Changing an antibody Fv against PqqD

The target is coenzyme PQQ synthesis protein D (PqqD) from Cyclonatronum, possibly one domain of it. Every structure and outcome here is a model's prediction, plausible but untested by experiment.

Target: MSHPKISDIIKQRPNFASEPVNGERILVPVRGRMAEFNTMLTLNPSASVLWEAINEQTTIESLVEALTNKYEVDRETARADVNEFIDELHTFMTSVPN

Starting design: VH: QVQLQESGPGLVAPSQSLSITCTVSGFSDRKYKINWVRQPPGKGLEWLGMILNMDIMAYNSALKSRLSISKDNSKSQVFLKMNSLHTDDTARYYCAREDDGTLIYWGQGTTVTVSS VL: DIVLTQSPASLSASVGETVTITCRASGNLDDYVAWYQQKQGKSPQLLVYYTDNLADGVPSRFSGSGSGTQYSLKINSLQPDDFGSYYCQHSLFSFTFGGGTKLEIK

Predicted complex (target, then binder):
């Protein structure tokens, strides 16, 4: 595991139920502190591709490749989008300040 | 300086849909998060949802079935759509920019009245 | 679902008095509590974040405290400009607001 935020996301993943709906993906907290709150996330189609690509072998660059293989996007733009996605998802799933 | 301004329909009939636009201006990057909050006349604040970025939205689960939040970065606009309106949805609707988990910048709000 | 209950719902006080407003949660908020002031006819303004940190420009006569399920906002030596409504908020995950406290001049 090379990216600490990706590792944290993987650890939190069992605390969420994931279901595709109308081309998007809904994440619902199902255990832990977040399940005490009545909030859910919606991921758009490109975020759903990234979500499904996360595993123990995932790096930022493997996520960039997942986007560039599926969409007409240059690599620098894809990297910016991946980093932003990872940062925001990590913050929400782990409640880590900063 | 960051400024937010809501633009909405004013008066809407029950069972119809509401669309409100939040226009964001200032020198901020594209990492801002916009929250939607409403306030019925003479009542308190109710959080509706937020857009974390173009890819990720969060919603008050009690209202999720009727809400959709989206963003157009090219126009610096965030949109709130609410379906199946009731008279109880009459409120002042605010957009507010979150920084580090708190709502620091608020628009002036726009009043939406749901009435026949 | 997390519910935030503010007490009191309203109060009257004189300039110079000290008041305390409370916010009780139905579950642990882990110190992610913000307080907002809303003056009559205006948008809300942030006062306190993460339980006890004052937002920029907020006078030190405001203070926040609490932990777990109970949090408080204290206003020392009330000034004329302090009258209005106050809201607590769970500032992470649910973003649920308390019902508000209206502070009126006596």
């Amino acid at each position: 595991m090379s990216h600490p935020k990706i590792s944290d996301i993987i650890k939190q993943r069992p605390n969420f139920a994931s279901e595709p709906v109308n081309g998007e993906r809904i994440l619902v907290p199902v255990r832990g502190r977040m399940a005490e709150f009545n909030t859910m996330l919606t991921l758009n189609p490109s975020a759903s591709v990234l979500w499904e690509a996360i595993n123990e072998q995932t790096t930022i660059e493997s996520l960039v490749e997942a986007l560039t293989n599926k969409y007409e996007v240059d690599r620098e733009t894809a990297r910016a989008d991946v980093n932003e996605f990872i940062d925001e998802l990590h913050t929400f799933m782990t409640s880590v300040p900063n | 300086q960051v400024q937010l301004q809501e633009s909405g329909p004013g008066l809407v009939a029950p069972s119809q849909s509401l669309s409100i636009t939040c226009t964001v201006s200032g020198f901020s990057d594209r990492k801002y998060k916009i929250n939607w909050v409403r306030q019925p006349p003479g009542k308190g604040l109710e959080w509706l949802g937020m857009i974390l970025n173009m890819d990720i939205m969060a919603y008050n689960s009690a209202l999720k079935s009727r809400l959709s939040i989206s963003k157009d970065n090219s126009k610096s606009q965030v949109f709130l759509k609410m379906n199946s309106l009731h008279t109880d949805d009459t409120a002042r609707y605010y957009c507010a920019r979150e920084d580090d988990g708190t709502l620091i910048y608020w628009g002036q709000g726009t009043t939406v009245t749901v009435s026949s | 679902d997390i519910v935030l209950t503010q007490s009191p719902a309203s109060l009257s006080a004189s300039v110079g008095e000290t008041v305390t407003i409370t916010c009780r949660a139905s579950g642990n908020l882990d110190d992610y509590v913000a307080w907002y002031q809303q003056k009559q006819g205006k948008s809300p303004q942030l006062l306190v974040y993460y339980t006890d940190n004052l937002a920029d420009g907020v006078p030190s006569r405001f203070s926040g405290s609490g932990s777990g399920t109970q949090y408080s906002l204290k206003i020392n030596s009330l000034q004329p400009d302090d009258f209005g409504s106050y809201y607590c908020q769970h500032s992470l995950f649910s973003f649920t607001f308390g019902g508000g406290t209206k502070l009126e001049i006596k």

Antibody residues carry VH or VL and are numbered sequentially along each chain; all others are the target's. VH CDR-H2 lies along the target strand around Met40 and Thr42, pairing backbone to backbone, and reaches the helix bearing Glu84 to Leu89. VL gathers around Arg33 to Phe37. Each step is compared with the reference, the best design so far.

1. VH Ile56, in CDR-H2, packs against Leu41, Leu43, Phe85 and Leu89. Would you expect VH Ile56Phe to loosen the hold on the target? Result: No, the predicted hold is about the same, and the reference stays. The ring keeps those partners and adds Ala47 and Glu88, while contacts shift around Asn38 and Thr39. This hydrophobic patch seems to accept extra bulk without rewarding it.

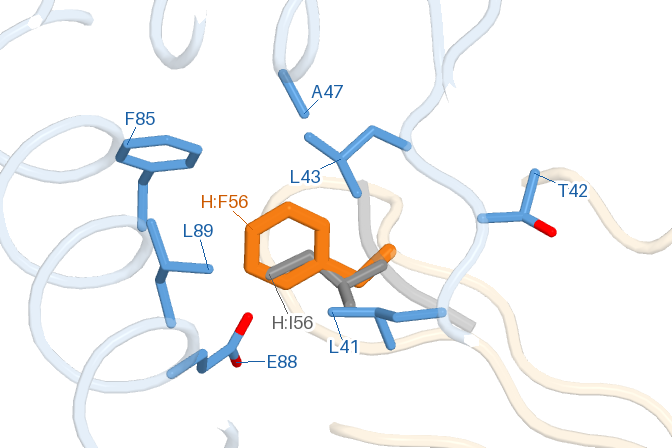
VH Ile56Phe near Leu41, Leu43, Phe85 and Leu89, with the old side chain gray, the new one orange and target residues blue. Each close-up shows one of several predicted models, with close polar atoms joined by dashes; some don't hold up in repeat predictions, and the text doesn't count them.

2. VH Ile56Ala puts a methyl group at that same patch. What verdict would you give it? Result: Very unfavourable; predicted binding drops sharply. The model cannot place the antibody with confidence. Alanine is probably too short to cover the surface that isoleucine and phenylalanine both reach.

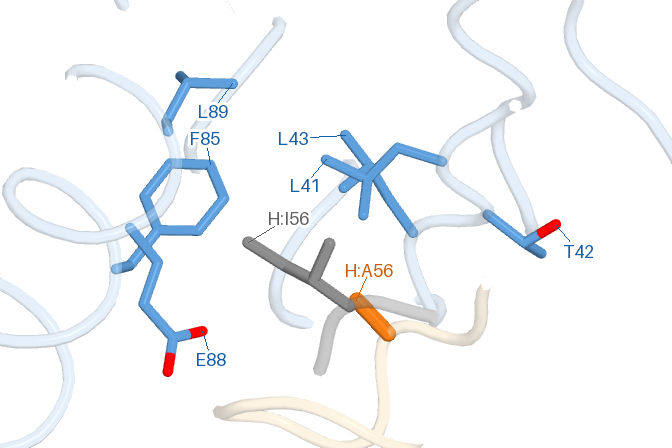
VH Ile56Ala near Leu41, Leu43, Phe85 and Leu89.

3. VL His90, in CDR-L3, rests against Phe37. Hypothetically, would VL His90Asp make binding worse or better? Result: Far worse, by prediction, with no reliable pose. A small charged carboxylate is likely a poor substitute for a ring beside an aromatic side chain.

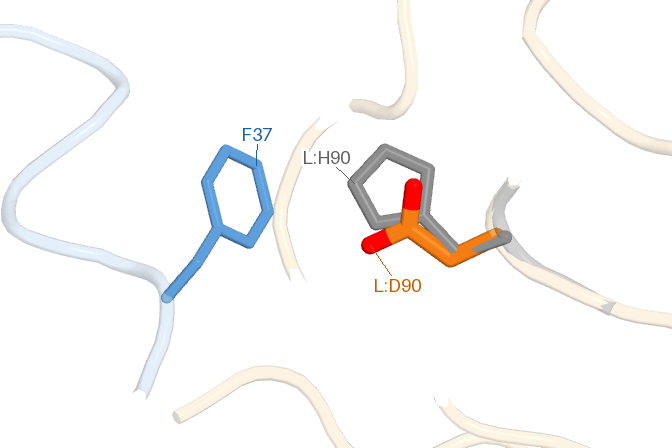
VL His90Asp, overlaid on the reference pose, with Phe37.

4. VH Lys33, in CDR-H1, forms a salt bridge with Glu88. How does VH Lys33Pro stack up against the reference? Result: Far behind in predicted binding, and its placement is uncertain. Proline removes the charge and constrains the backbone; either could be responsible.

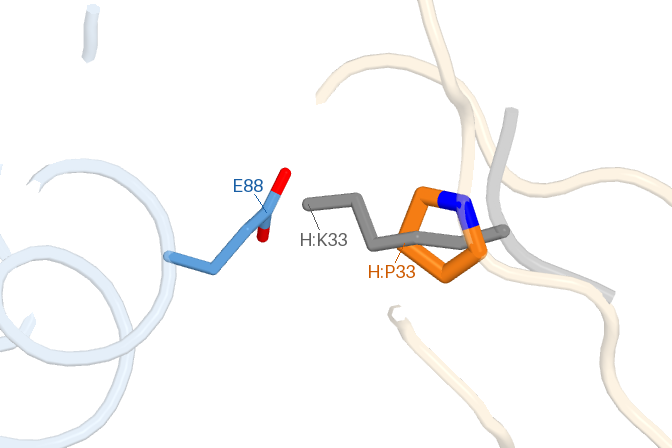
VH Lys33Pro, overlaid on the reference pose, with Glu88.

5. VH Leu52, in CDR-H2, packs against Glu88. Is binding lost with VH Leu52Ile? Result: No, predicted binding is gained, and this becomes the reference. Isoleucine still touches Glu88. Elsewhere, VL Asp1 gains a hydrogen bond to Asn38, while VH Ser61 loses contacts with Asn38 and VL Ser94 leaves Phe37. These shifts do not clearly explain the gain, though a beta-branched residue may suit the local backbone.

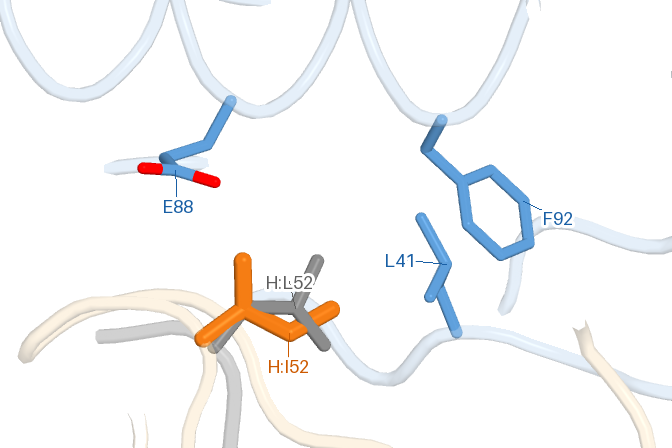
VH Leu52Ile near Leu41, Glu88 and Phe92.

6. VL Asp30, in CDR-L1, makes a salt bridge with Arg33. Is VL Asp30Lys affinity-enhancing, affinity-reducing or neutral? Result: Strongly affinity-reducing in the model, which finds no dependable binding arrangement. Reversing the charge probably turns attraction to Arg33 into repulsion.

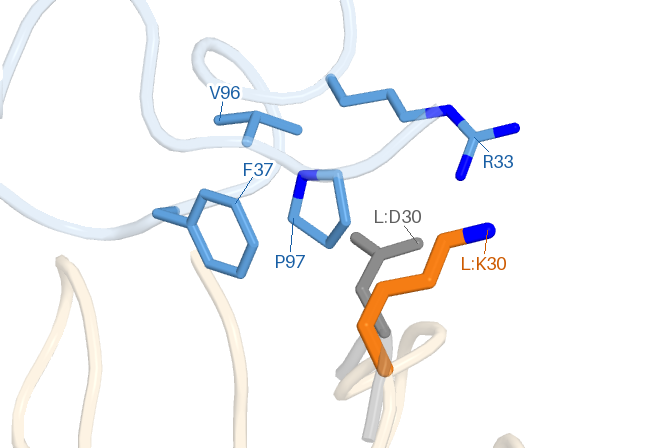
VL Asp30Lys near Arg33, Phe37 and Pro97.

7. VH Asn53, in CDR-H2, lies against Glu84. Would you expect VH Asn53Lys to loosen the hold? Result: Yes, the modelled hold loosens. Lysine touches Glu84 but forms no salt bridge. A nearby opposite charge is evidently not enough, and the longer chain may fit less well.

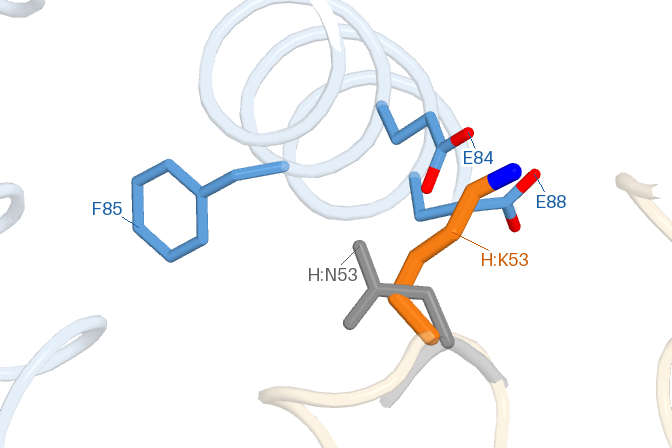
VH Asn53Lys near Glu84, Phe85 and Glu88.

8. VH Asp55, in CDR-H2, pairs its backbone with Asn44, hydrogen-bonds to Asn44 and Ser46, and packs against Asn44 and Ala47. What is your verdict on VH Asp55Met? Result: Very favourable; predicted binding rises greatly, making this the reference. Methionine gives up the side-chain hydrogen bonds, keeps the backbone pairing and packing, and reaches Asp81 and Phe85. It probably buries more nonpolar surface while removing a negative charge from near Asp81.

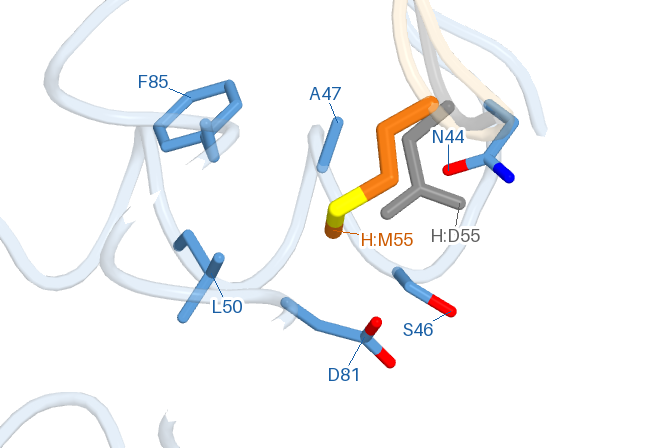
VH Asp55Met near Asn44, Ser46, Ala47, Asp81 and Phe85.

9. VL Ser94, in CDR-L3, now only grazes Thr39. Would VL Ser94Pro make binding worse or better? Result: Worse, the model predicts. Proline packs against Phe37, but neighbouring VL Phe93 loses Phe37 and Val96. A stiffer loop may hold that ring out of position.

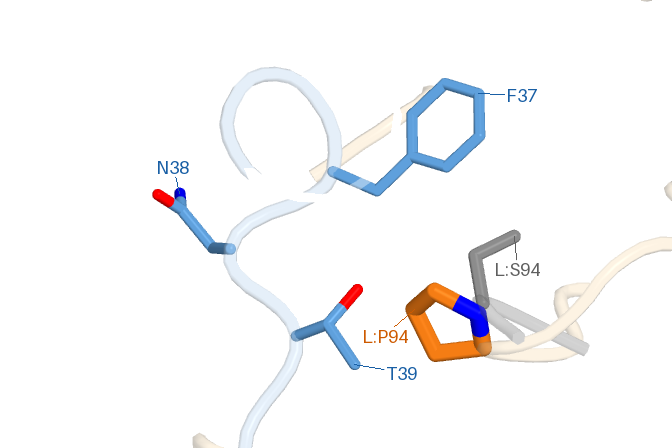
VL Ser94Pro near Phe37, Asn38 and Thr39.

10. VH Met54, in CDR-H2, meets the target only through a backbone hydrogen bond to Asn44. How does VH Met54Asp compare with the reference? Result: Ahead in predicted binding, so it becomes the reference. The backbone bond remains. Further along, VH Asn60 gains a hydrogen bond to Asn38, VH Ser61 touches Met40 and VH Lys64 touches Thr42. The benefit looks indirect: aspartate may suit an exposed turn better than methionine.

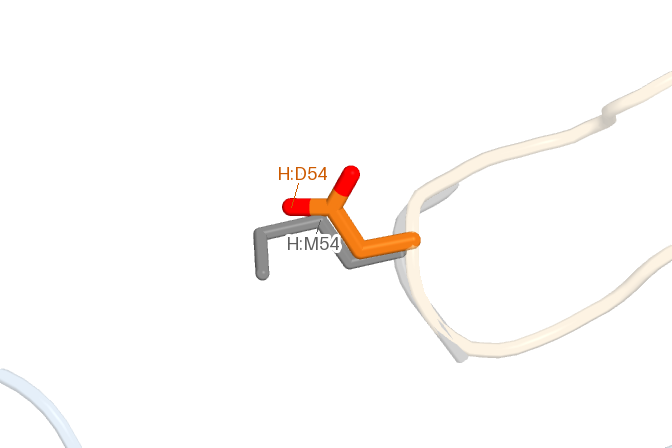
A close view of VH Met54Asp, with no target residue near enough to draw.

11. VL Leu92, in CDR-L3, packs against Ser95. Is binding lost with VL Leu92Met? Result: No, predicted binding is preserved, and the reference stays. Methionine makes the same contact, so these similarly sized nonpolar residues seem interchangeable here.

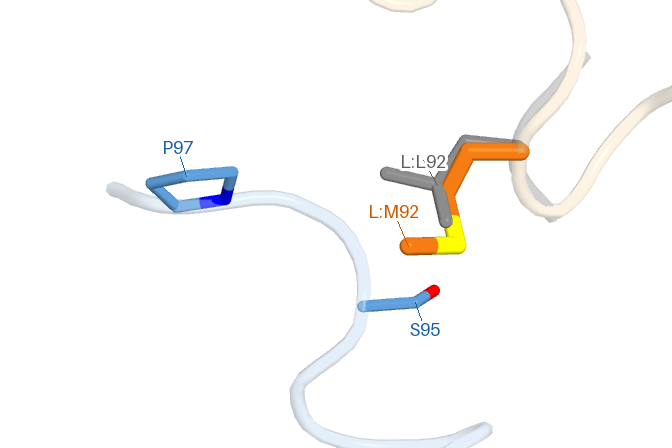
VL Leu92Met near Ser95 and Pro97.

12. In the current reference, VL Ser94 touches Phe37. Would you class VL Ser94Gly as enhancing, reducing or neutral? Result: Neutral for predicted affinity, and not carried forward. Glycine just brushes Thr39. Among other shifts, VL Leu92 gains Phe37, while VL Phe93 loses Val96 and VH Ile56 loses Leu41. The loop seems to tolerate added flexibility better than proline's constraint.

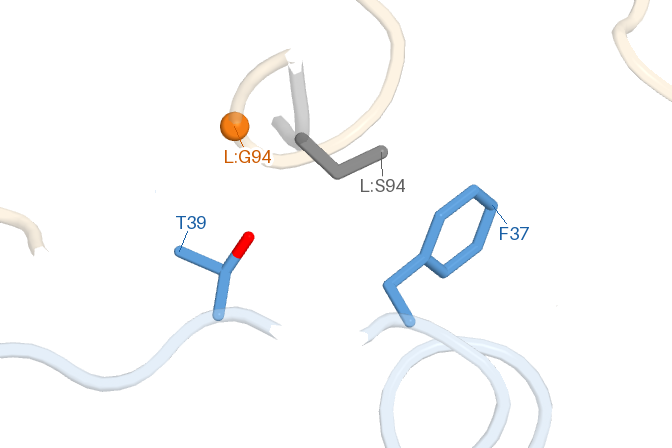
VL Ser94Gly near Phe37 and Thr39.

13. VL Asp52, in CDR-L2, has no lasting contact with the target. Would you expect VL Asp52Ser to loosen the hold? Result: No, the computed hold is essentially unchanged, as is the reference. Serine also stays clear of the target, which likely explains the indifference.

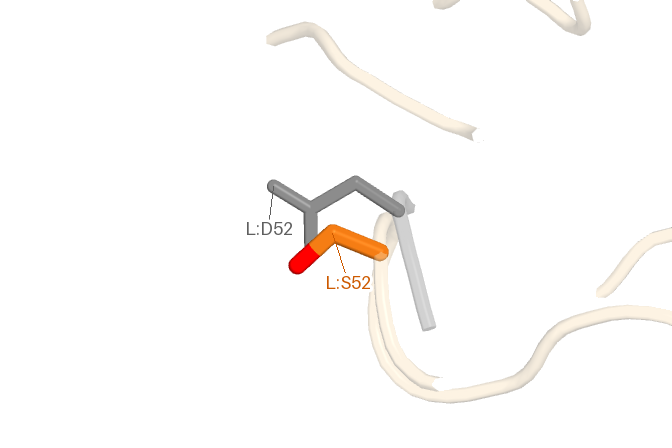
A close view of VL Asp52Ser, with no target residue near enough to draw.

14. VL Phe93, in CDR-L3, packs among Pro29, Met34, Phe37, Phe92 and Val96. What verdict would you give VL Phe93Leu? Result: Neutral; predicted binding is flat, and the reference stands. Leucine keeps Met34, Phe37 and Phe92, trading Pro29 and Val96 for Ser95 and a backbone hydrogen bond to Thr39. An aromatic ring appears optional.

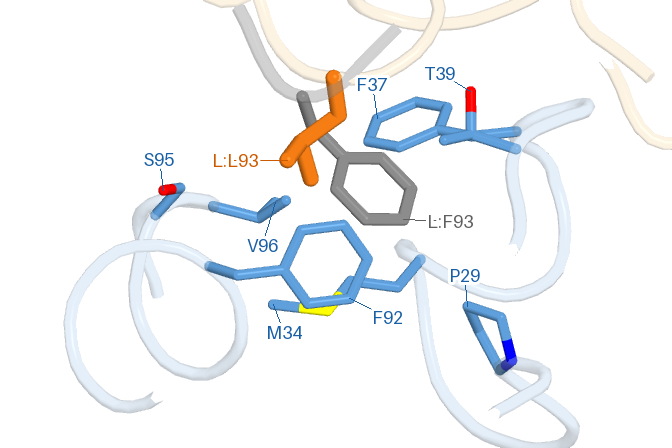
VL Phe93Leu among Pro29, Met34, Phe37, Phe92 and Val96.

15. VL Phe93Met offers that hydrophobic cluster a flexible chain in place of the ring. Would binding be worse or better? Result: Neither, by prediction, so phenylalanine stays. Like leucine, methionine touches Met34, Phe37 and Phe92 and bonds to Thr39 through its backbone. Covering these central residues may be what counts.

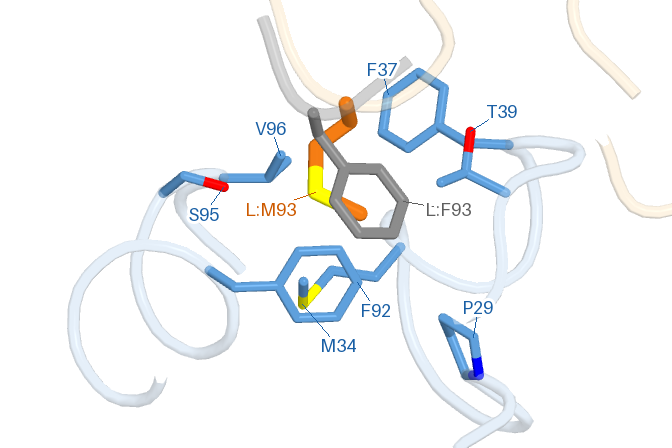
VL Phe93Met among Met34, Phe37, Thr39 and Phe92.

16. VH Met55 pairs its backbone with Asn44 and packs against Asn44, Ala47, Asp81, Glu84 and Phe85. How does VH Met55Pro stack up against the reference? Result: Far behind in predicted binding, with no trustworthy pose. Proline lacks methionine's reach and the backbone NH that both aspartate and methionine provide, so it probably disrupts packing and pairing together.

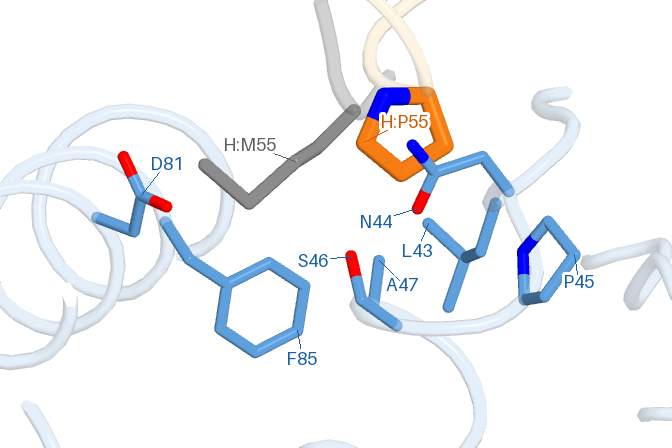
VH Met55Pro, overlaid on the reference pose, near Asn44, Ala47, Asp81 and Phe85.

17. VL Asn28, in CDR-L1, makes a backbone hydrogen bond to Arg33. Is binding lost with VL Asn28Leu? Result: No, it is predicted to hold level, and the reference stays. Leucine keeps the bond and adds packing against Arg33, which seems to be worth little.

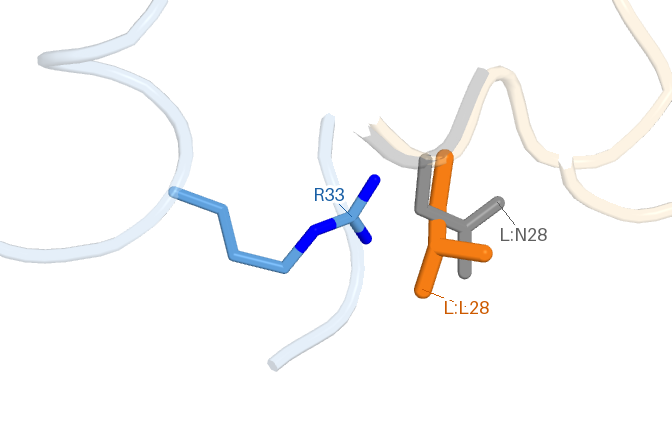
VL Asn28Leu beside Arg33.

18. VH Asn53 now hydrogen-bonds to Glu84 as well as packing against it. Is VH Asn53His enhancing, reducing or neutral? Result: Affinity-reducing in the model. Histidine keeps the packing but loses the hydrogen bond, and nearby contacts shift, with VH Met55 leaving Glu84. Together with the lysine result, this suggests that compact asparagine fits better than larger side chains.

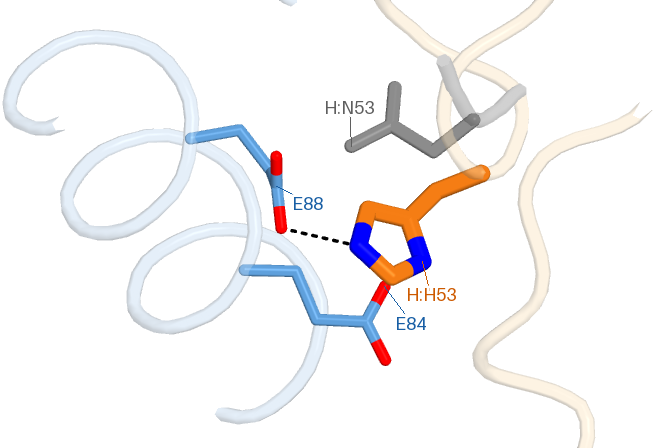
VH Asn53His near Glu84 and Glu88.

The best design is the one from step 10, carrying VH Leu52Ile, Met54Asp and Asp55Met, all in CDR-H2. It is predicted to bind far better than the start, with a confidently modelled interface.

Final design: VH: QVQLQESGPGLVAPSQSLSITCTVSGFSDRKYKINWVRQPPGKGLEWLGMIINDMIMAYNSALKSRLSISKDNSKSQVFLKMNSLHTDDTARYYCAREDDGTLIYWGQGTTVTVSS VL: DIVLTQSPASLSASVGETVTITCRASGNLDDYVAWYQQKQGKSPQLLVYYTDNLADGVPSRFSGSGSGTQYSLKINSLQPDDFGSYYCQHSLFSFTFGGGTKLEIK

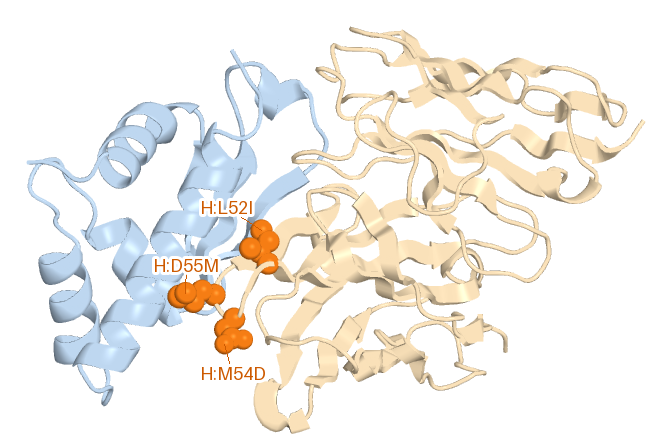
The final complex, with the target pale blue, the antibody pale orange and side chains that differ from the start as orange spheres.

What does this target want from a binder? The predictions favour a CDR-H2 that pairs its backbone with Met40, Thr42 and Asn44 and brings nonpolar side chains to the surface around Phe85. That means methionine at VH 55 and a large hydrophobe, isoleucine or phenylalanine, at VH 56. Around them, they favour isoleucine at VH 52, asparagine at VH 53 and aspartate at VH 54.

They also favour keeping VH Lys33 opposite Glu88, VL Asp30 opposite Arg33 and VL His90 against Phe37. At VL 93, phenylalanine, leucine and methionine serve about equally, and the changes tried at VL 28, 52 and 92 make little difference. The model disfavours proline at VH 33, VH 55 or VL 94, alanine at VH 56, lysine or histidine at VH 53, aspartate at VL 90 and lysine at VL 30.